The target is a CSD domain-containing protein: MAPRQVGIVKSFNDEKGFGLITPAGGGADLFVHFRNIQASGFKSLKEGQQVTFVAVQGQKGMQANEVITEE

The starting nanobody, numbered sequentially rather than by an antibody scheme: QVQLVESGGGLVQAGGSLRLSCAASGSTSRISAMGWYRQAPGKQRDFLAVITRGGATDYADSVKGRFTISRDNAKNTAYLQMNSLKVEDTAVYYCAARLLTDRRRLYWGQGTQVTVSS

In silico complex, binder last:
């Protein structure tokens, strides 16, 4: 399994269902699609929210999978 | 304020199909997503599907491949196409909506009964 990282939500567009996560350890922002948030129902992220995720190489760059919000 | 009205529920034989509709009225320009839940007797209300205004979708694993959510933004209406229905799909089906101004609150319809007979 790829290592789980910590990041902060940079932005999230509720209408389009995607956003950006800034990794705490540095590096480029990662794309997050709302289907990759590990929750049920109407999924969303809030700017500034701390998350954990698994970084994956996607077709259009790095993306965050298995995104879990810290509550 | 947003009001949601479900329609299209009823009795259907196992293996059959049914299409639910959810018409939204009121402050509909603020709706960022619409979706469906269901509640069978004695069970919790379960998420089924969601579609965003921009067309992104997600489904519960239990209904992937059988149910399809869609929406008509001009009519402020979401649809749930239910195929290959099983007796265990029997439940009250609820429409839900999320508004741009309150991302954590859902607005709910009154529900429509779907009964699948063998």
């Amino acid at each position: 399994m790829a290592p789980r990282q910590v990041g902060i939500v940079k932005s999230f567009n509720d209408e389009k269902g995607f956003g950006l996560i800034t990794p705490a350890g540095g590096g480029a922002d990662l794309f997050v699609h709302f289907r990759n948030i590990q929750a049920s129902g109407f999924k969303s992220l809030k700017e500034g929210q701390q998350v954990t995720f698994v970084a994956v190489q996607g077709q259009k760059g790095m993306q965050a999978n298995e995104v879990i919000t810290e509550e | 304020q947003v009001q949601l009205v479900e329609s299209g529920g009823g009795l259907v034989q196992a293996g059959g199909s049914l299409r639910l509709s959810c018409a939204a009225s009121g402050s509909t320009s603020r709706i960022s997503a619409m979706g469906w839940y269901r509640q069978a007797p004695g069970k919790q209300r379960d998420f089924l599907a969601v579609i965003t205004r921009g067309g992104a979708t997600d489904y519960a694993d239990s209904v992937k491949g059988r149910f399809t959510i869609s929406r008509d933004n001009a009519k402020n209406t979401a649809y749930l196409q239910m195929n290959s229905l099983k007796v265990e799909d029997t439940a009250v089906y609820y429409c839900a909506a999320r508004l741009l101004t309150d991302r954590r609150r859902l607005y709910w319809g009154q529900g429509t009964q779907v009964t699948v007979s063998s």

Every structure and outcome below reflects a computed view of the interface, not a laboratory measurement.

## Candidate 1: S32R and M34I

With S32R and M34I, the binder likely ranks below the starting design, our first incumbent. In CDR1, the original Ser32 grazes the target's Asp14 and Glu15, and Met34 grazes its Phe42. The candidate has no reliable pose, so neither replacement can be singled out.

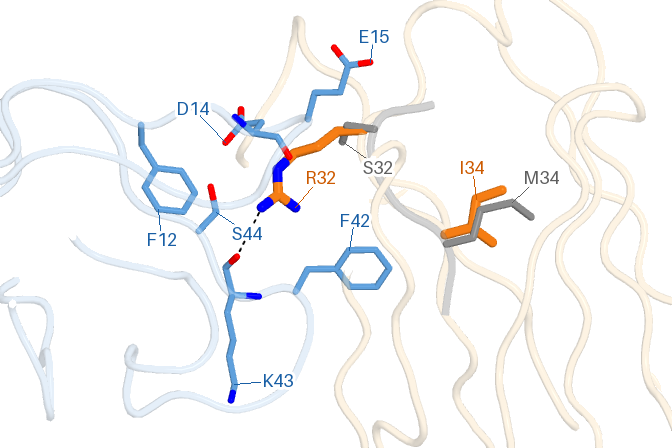
S32R and M34I, with old side chains in gray, new ones in orange, and target residues including Asp14, Glu15 and Phe42 in blue. In every panel, a dashed line is a polar contact in that particular model; a bond that most other predictions lack is treated as absent in the text.

## Candidate 2: A96V

For A96V against the incumbent, the predicted verdict is worse. Ala96 in CDR3 rests against the target's Phe42, and with valine no convincing complex emerges. There may be no room for two extra methyl groups.

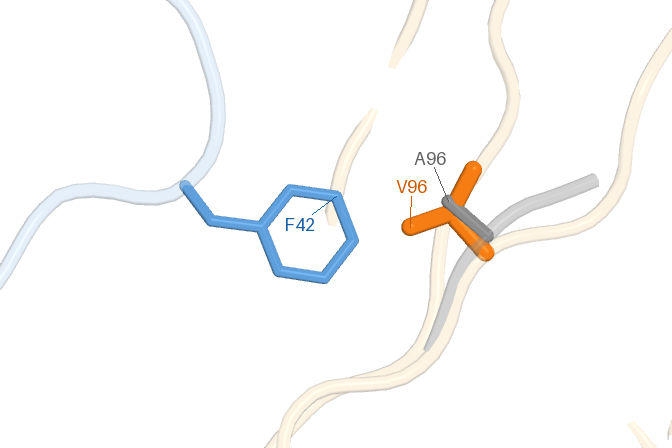
A96V beside the target's Phe42.

## Candidate 3: M34I

In simulations of the complex, the candidate with M34I alone is predicted to bind about as favorably as the incumbent. Either side chain only brushes the target's Phe42, which may explain the indifference. The binder keeps Met34.

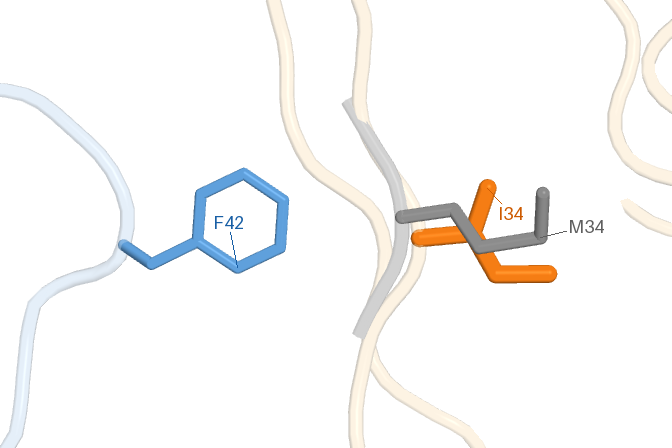
M34I near the target's Phe42.

## Candidate 4: S32R and T52L

With S32R and T52L, the binder likely ranks above the incumbent. Where serine made only glancing contact, Arg32 lies against the target's Glu15 and forms a salt bridge with it. In CDR2, Leu52 gives up threonine's hydrogen bond to the Glu15 backbone but packs against both Glu15 and the target's Phe34.

Elsewhere, the binder's Phe47 gains contact with the target's Phe42, while its Leu100 leaves Glu15. Charge pairing and added nonpolar surface could both help, and both replacements carry forward.

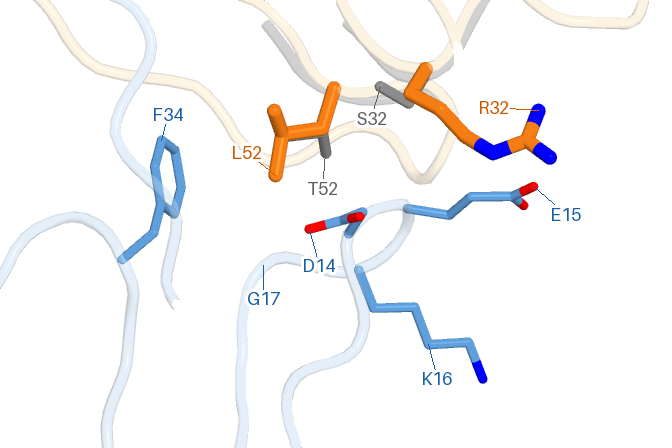
T52L and S32R with the target's Asp14, Glu15 and Phe34.

## Candidate 5: G35I

Set against the incumbent, G35I is predicted to be far worse. The binder's Gly35 sits just within reach of the target's Phe42, and isoleucine leaves no dependable pose. A bulky side chain probably takes space that the ring needs.

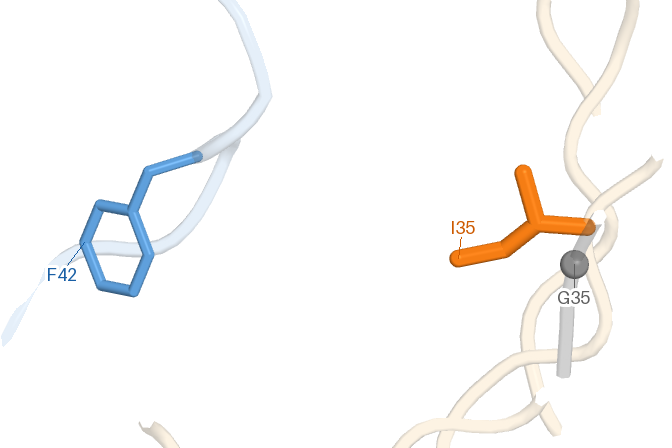
G35I beside the target's Phe42.

## Candidate 6: R98Q

The R98Q candidate is predicted to bind more favorably than the incumbent. Gln98 in CDR3 stays against the target's Phe42 but lacks arginine's hydrogen bond to that residue's backbone, and the binder's Phe47 loses its contact with Phe42.

Meanwhile, the binder's Arg32 leaves the target's Glu15 for a salt bridge with Asp14 and hydrogen bonds to the backbones of Asp14 and Lys43. Removing a nearby positive charge may let Arg32 settle there. R98Q is kept.

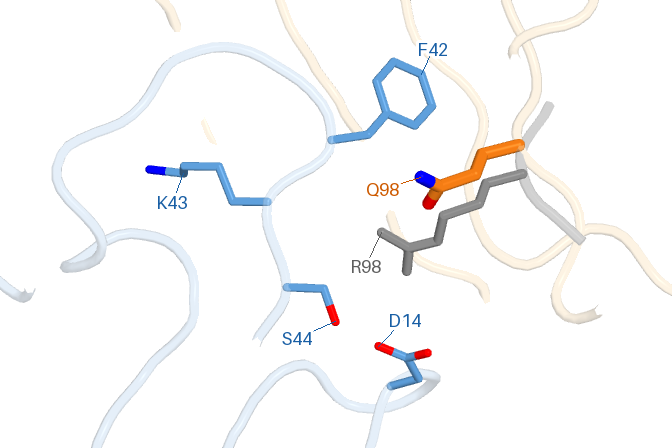
R98Q with the target's Asp14, Phe42, Lys43 and Ser44.

## Candidate 7: L52D

With L52D, the binder likely ranks far below the incumbent. Leu52 lies against the target's Glu15 and Phe34, whereas the aspartate version cannot be placed with confidence. A carboxylate plausibly suits neither an acidic neighbor nor a nonpolar ring.

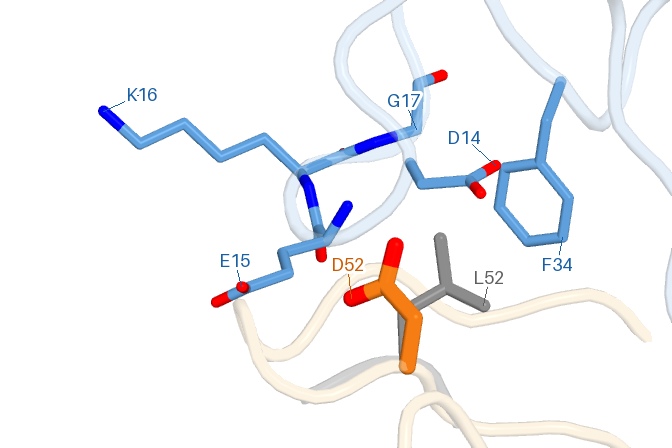
L52D laid onto the incumbent's pose, near the target's Glu15 and Phe34.

## Candidate 8: D58Q

For D58Q, the computed result is far worse than for the incumbent. This CDR2 position still touches the target's Phe34 and Arg35, but its salt bridge with Lys43 becomes a hydrogen bond. Since the packing survives, the negative charge appears to be what matters.

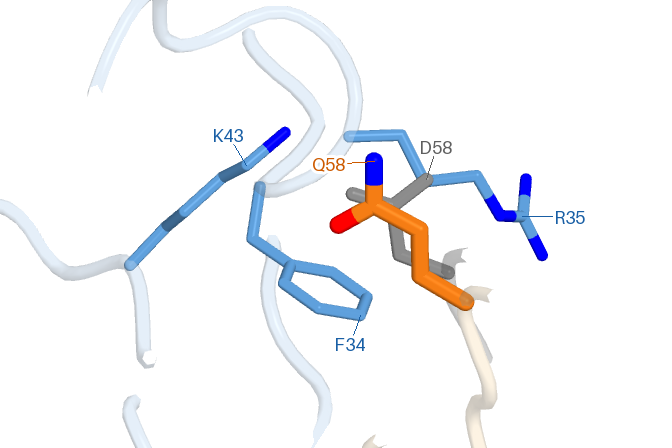
D58Q with the target's Phe34, Arg35 and Lys43.

## Candidate 9: R32E

From the simulations, the R32E candidate is expected to bind far less favorably than the incumbent. Arg32 pairs with the target's Asp14 and hydrogen-bonds to the backbone there and at Lys43. Glutamate cannot donate those bonds and probably repels Asp14, and no trustworthy pose results.

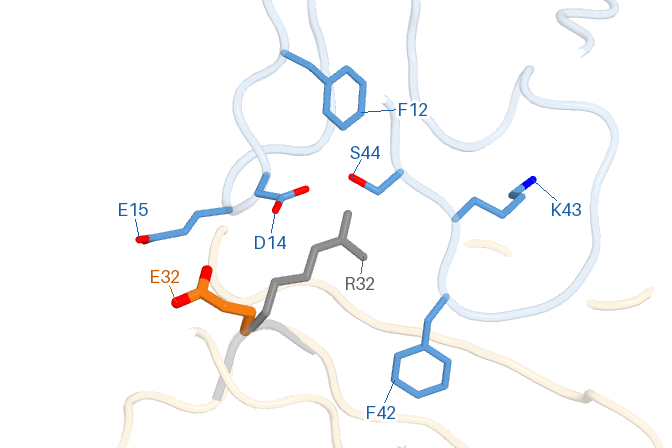
R32E laid onto the incumbent's pose, near the target's Asp14, Glu15 and Lys43.

## Candidate 10: D58P and R103I

With D58P and R103I, the binder likely ranks far below the incumbent. The pair removes the side chains that form salt bridges with the target's Lys43 and Asp14, respectively, and the complex has no well-defined arrangement. Proline may also distort the binder's backbone, but the effects cannot be separated.

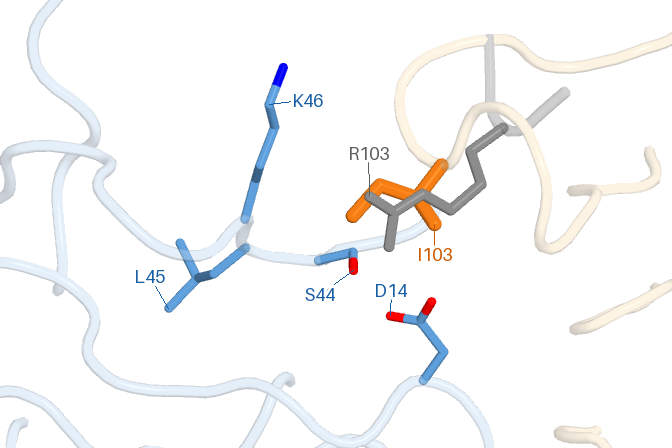
R103I with the target's Asp14, Ser44 and Leu45.

## Candidate 11: R103K

Compared with the incumbent, R103K is predicted to be better. Lys103 in CDR3 keeps arginine's packing and salt bridge with the target's Asp14, along with the hydrogen bond to Ser44. The binder's Arg32 loses its own salt bridge with Asp14, so the contacts do not explain the gain. R103K joins the incumbent.

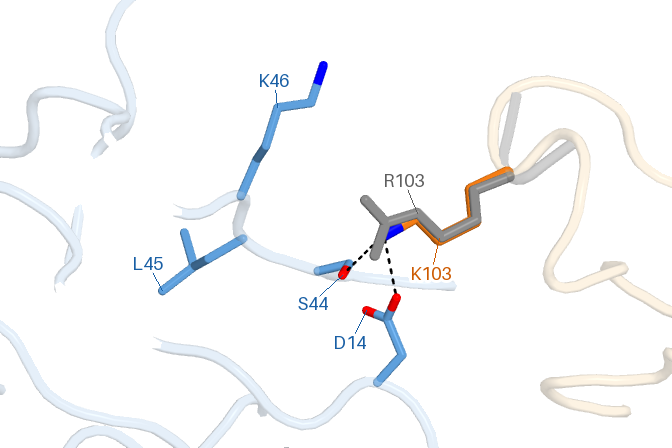
R103K with the target's Asp14, Ser44 and Leu45.

## Candidate 12: L52V

In the modelled complex, the L52V candidate binds far less favorably than the incumbent. Valine still touches the target's Glu15 and Phe34 and adds Lys16, while the binder's Lys103 loses its hydrogen bond to the target's Ser44. The shorter side chain may fill the space less well despite having more neighbors.

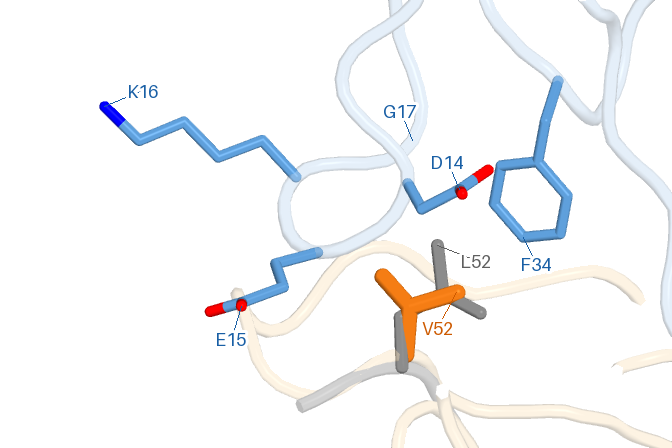
L52V with the target's Glu15, Lys16 and Phe34.

## Candidate 13: L52I

With L52I, the binder likely ranks far below the incumbent. Isoleucine keeps contact with the target's Phe34 but trades Glu15 for Lys16. It matches leucine in size, so shape is the likelier cause: like valine and the original threonine, it branches right next to the backbone.

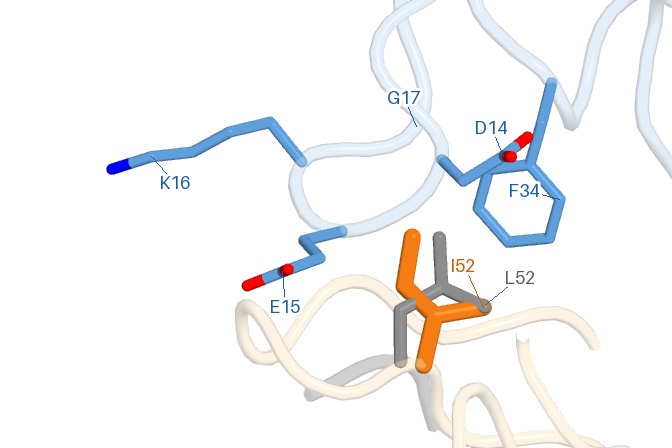
L52I with the target's Glu15, Lys16 and Phe34.

## Candidate 14: M34I and G54A

For M34I with G54A, the prediction is roughly a tie with the incumbent. Ala54 in CDR2 preserves glycine's backbone-to-backbone hydrogen bond with the target's Glu15 and adds contact with Lys16. The binder's position 34 remains at the fringe of the target's Phe42. Neither replacement is kept.

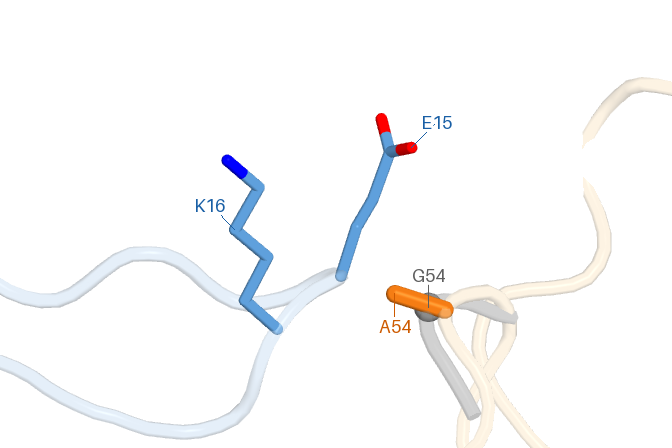
G54A with the target's Glu15 and Lys16.

## Candidate 15: M34I

With M34I alone in the current background, the candidate is expected to bind about as favorably as the incumbent. Isoleucine again just skims the target's Phe42, as methionine does, and is not adopted. This suggests that G54A is also close to neutral in the previous pair.

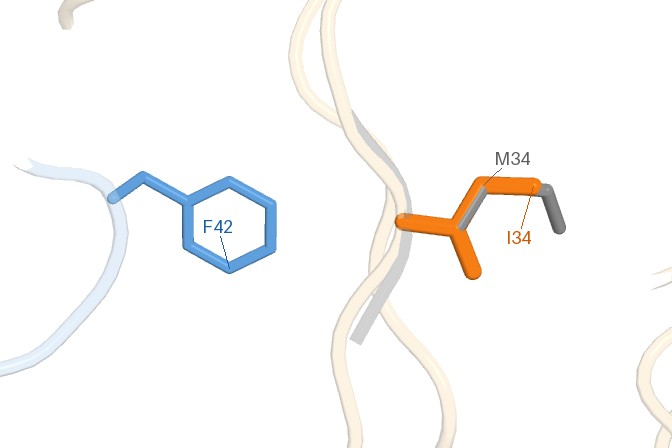
M34I near the target's Phe42.

## Candidate 16: A56M and K103N

With A56M and K103N, the binder likely ranks far below the incumbent. Met56 in CDR2 keeps alanine's contact with the target's Phe34 and also reaches His33. Asn103 hardly meets the target's Asp14 and Ser44, losing lysine's salt bridge and hydrogen bond, although the binder's Arg32 regains its bridge to Asp14. Losing lysine is the more obvious suspect, but neither replacement is tested alone.

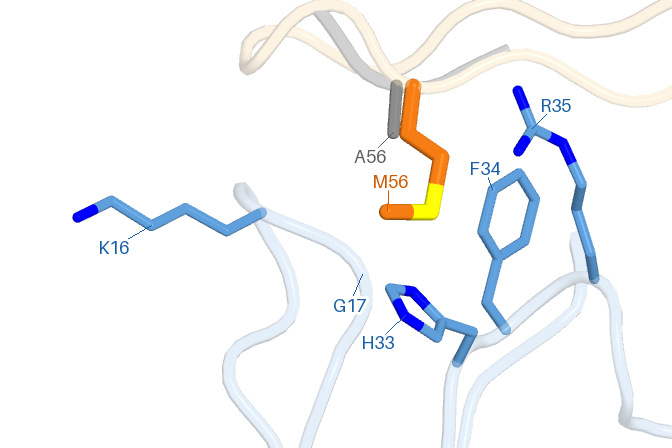
A56M with the target's His33 and Phe34.

## Candidate 17: R53Y and A56D

Against the incumbent, R53Y with A56D is computed to be about equivalent. Tyr53 in CDR2 leans on the target's Glu15 as arginine does, while Asp56 trades the target's Phe34 for packing and a hydrogen bond with His33. The binder's Arg30 gains a salt bridge with Glu15, and its Phe47 meets the target's Ser40. These new contacts bring no clear net benefit, and the incumbent stays.

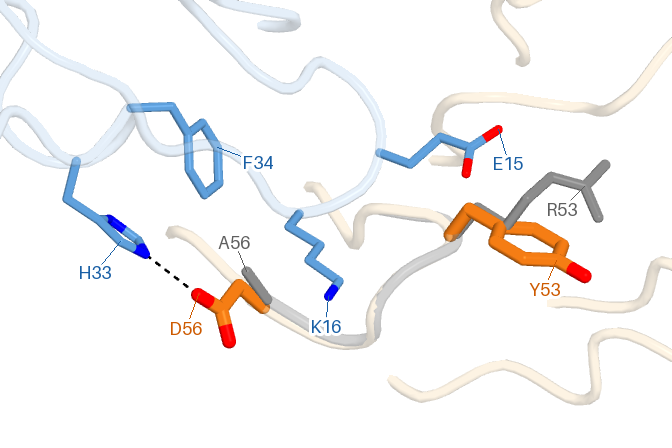
A56D and R53Y with the target's Glu15, His33 and Phe34.

## What the target wants

The best design carries S32R, T52L, R98Q and R103K: QVQLVESGGGLVQAGGSLRLSCAASGSTSRIRAMGWYRQAPGKQRDFLAVILRGGATDYADSVKGRFTISRDNAKNTAYLQMNSLKVEDTAVYYCAAQLLTDKRRLYWGQGTQVTVSS

It is predicted to bind far better than the starting design, with moderate confidence in the modelled interface.

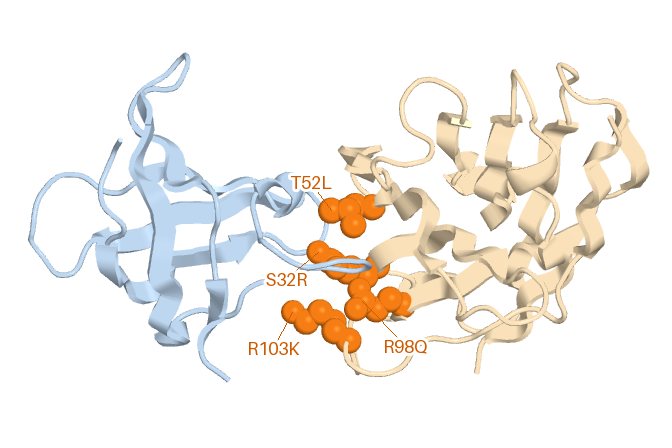
The final complex, with the target in pale blue, the binder in pale orange, and side chains that differ from the start as orange spheres.

The predictions favor a close fit around two target rings. Phe42 is surrounded by the binder's Ala33, Tyr37, Val50, Ala96, Gln98 and Leu106, with glutamine preferred to arginine at 98. Phe34 meets the binder's Val50, Leu52, Ala56 and Asp58, with leucine the best of those tried at 52.

Around this core, they favor complementary polar groups on the binder: a negative charge at 58 for the target's Lys43, lysine at 103 for its Asp14 and Ser44, and arginine at 32 to donate hydrogen bonds to its backbone. Binder positions 34, 53, 54 and 56 tolerate some changes without evident gain.

They argue against extra bulk at binder positions 35 and 96, against valine, isoleucine or aspartate at 52, against an acid at 32, and against removing the charge at 58 and probably at 103.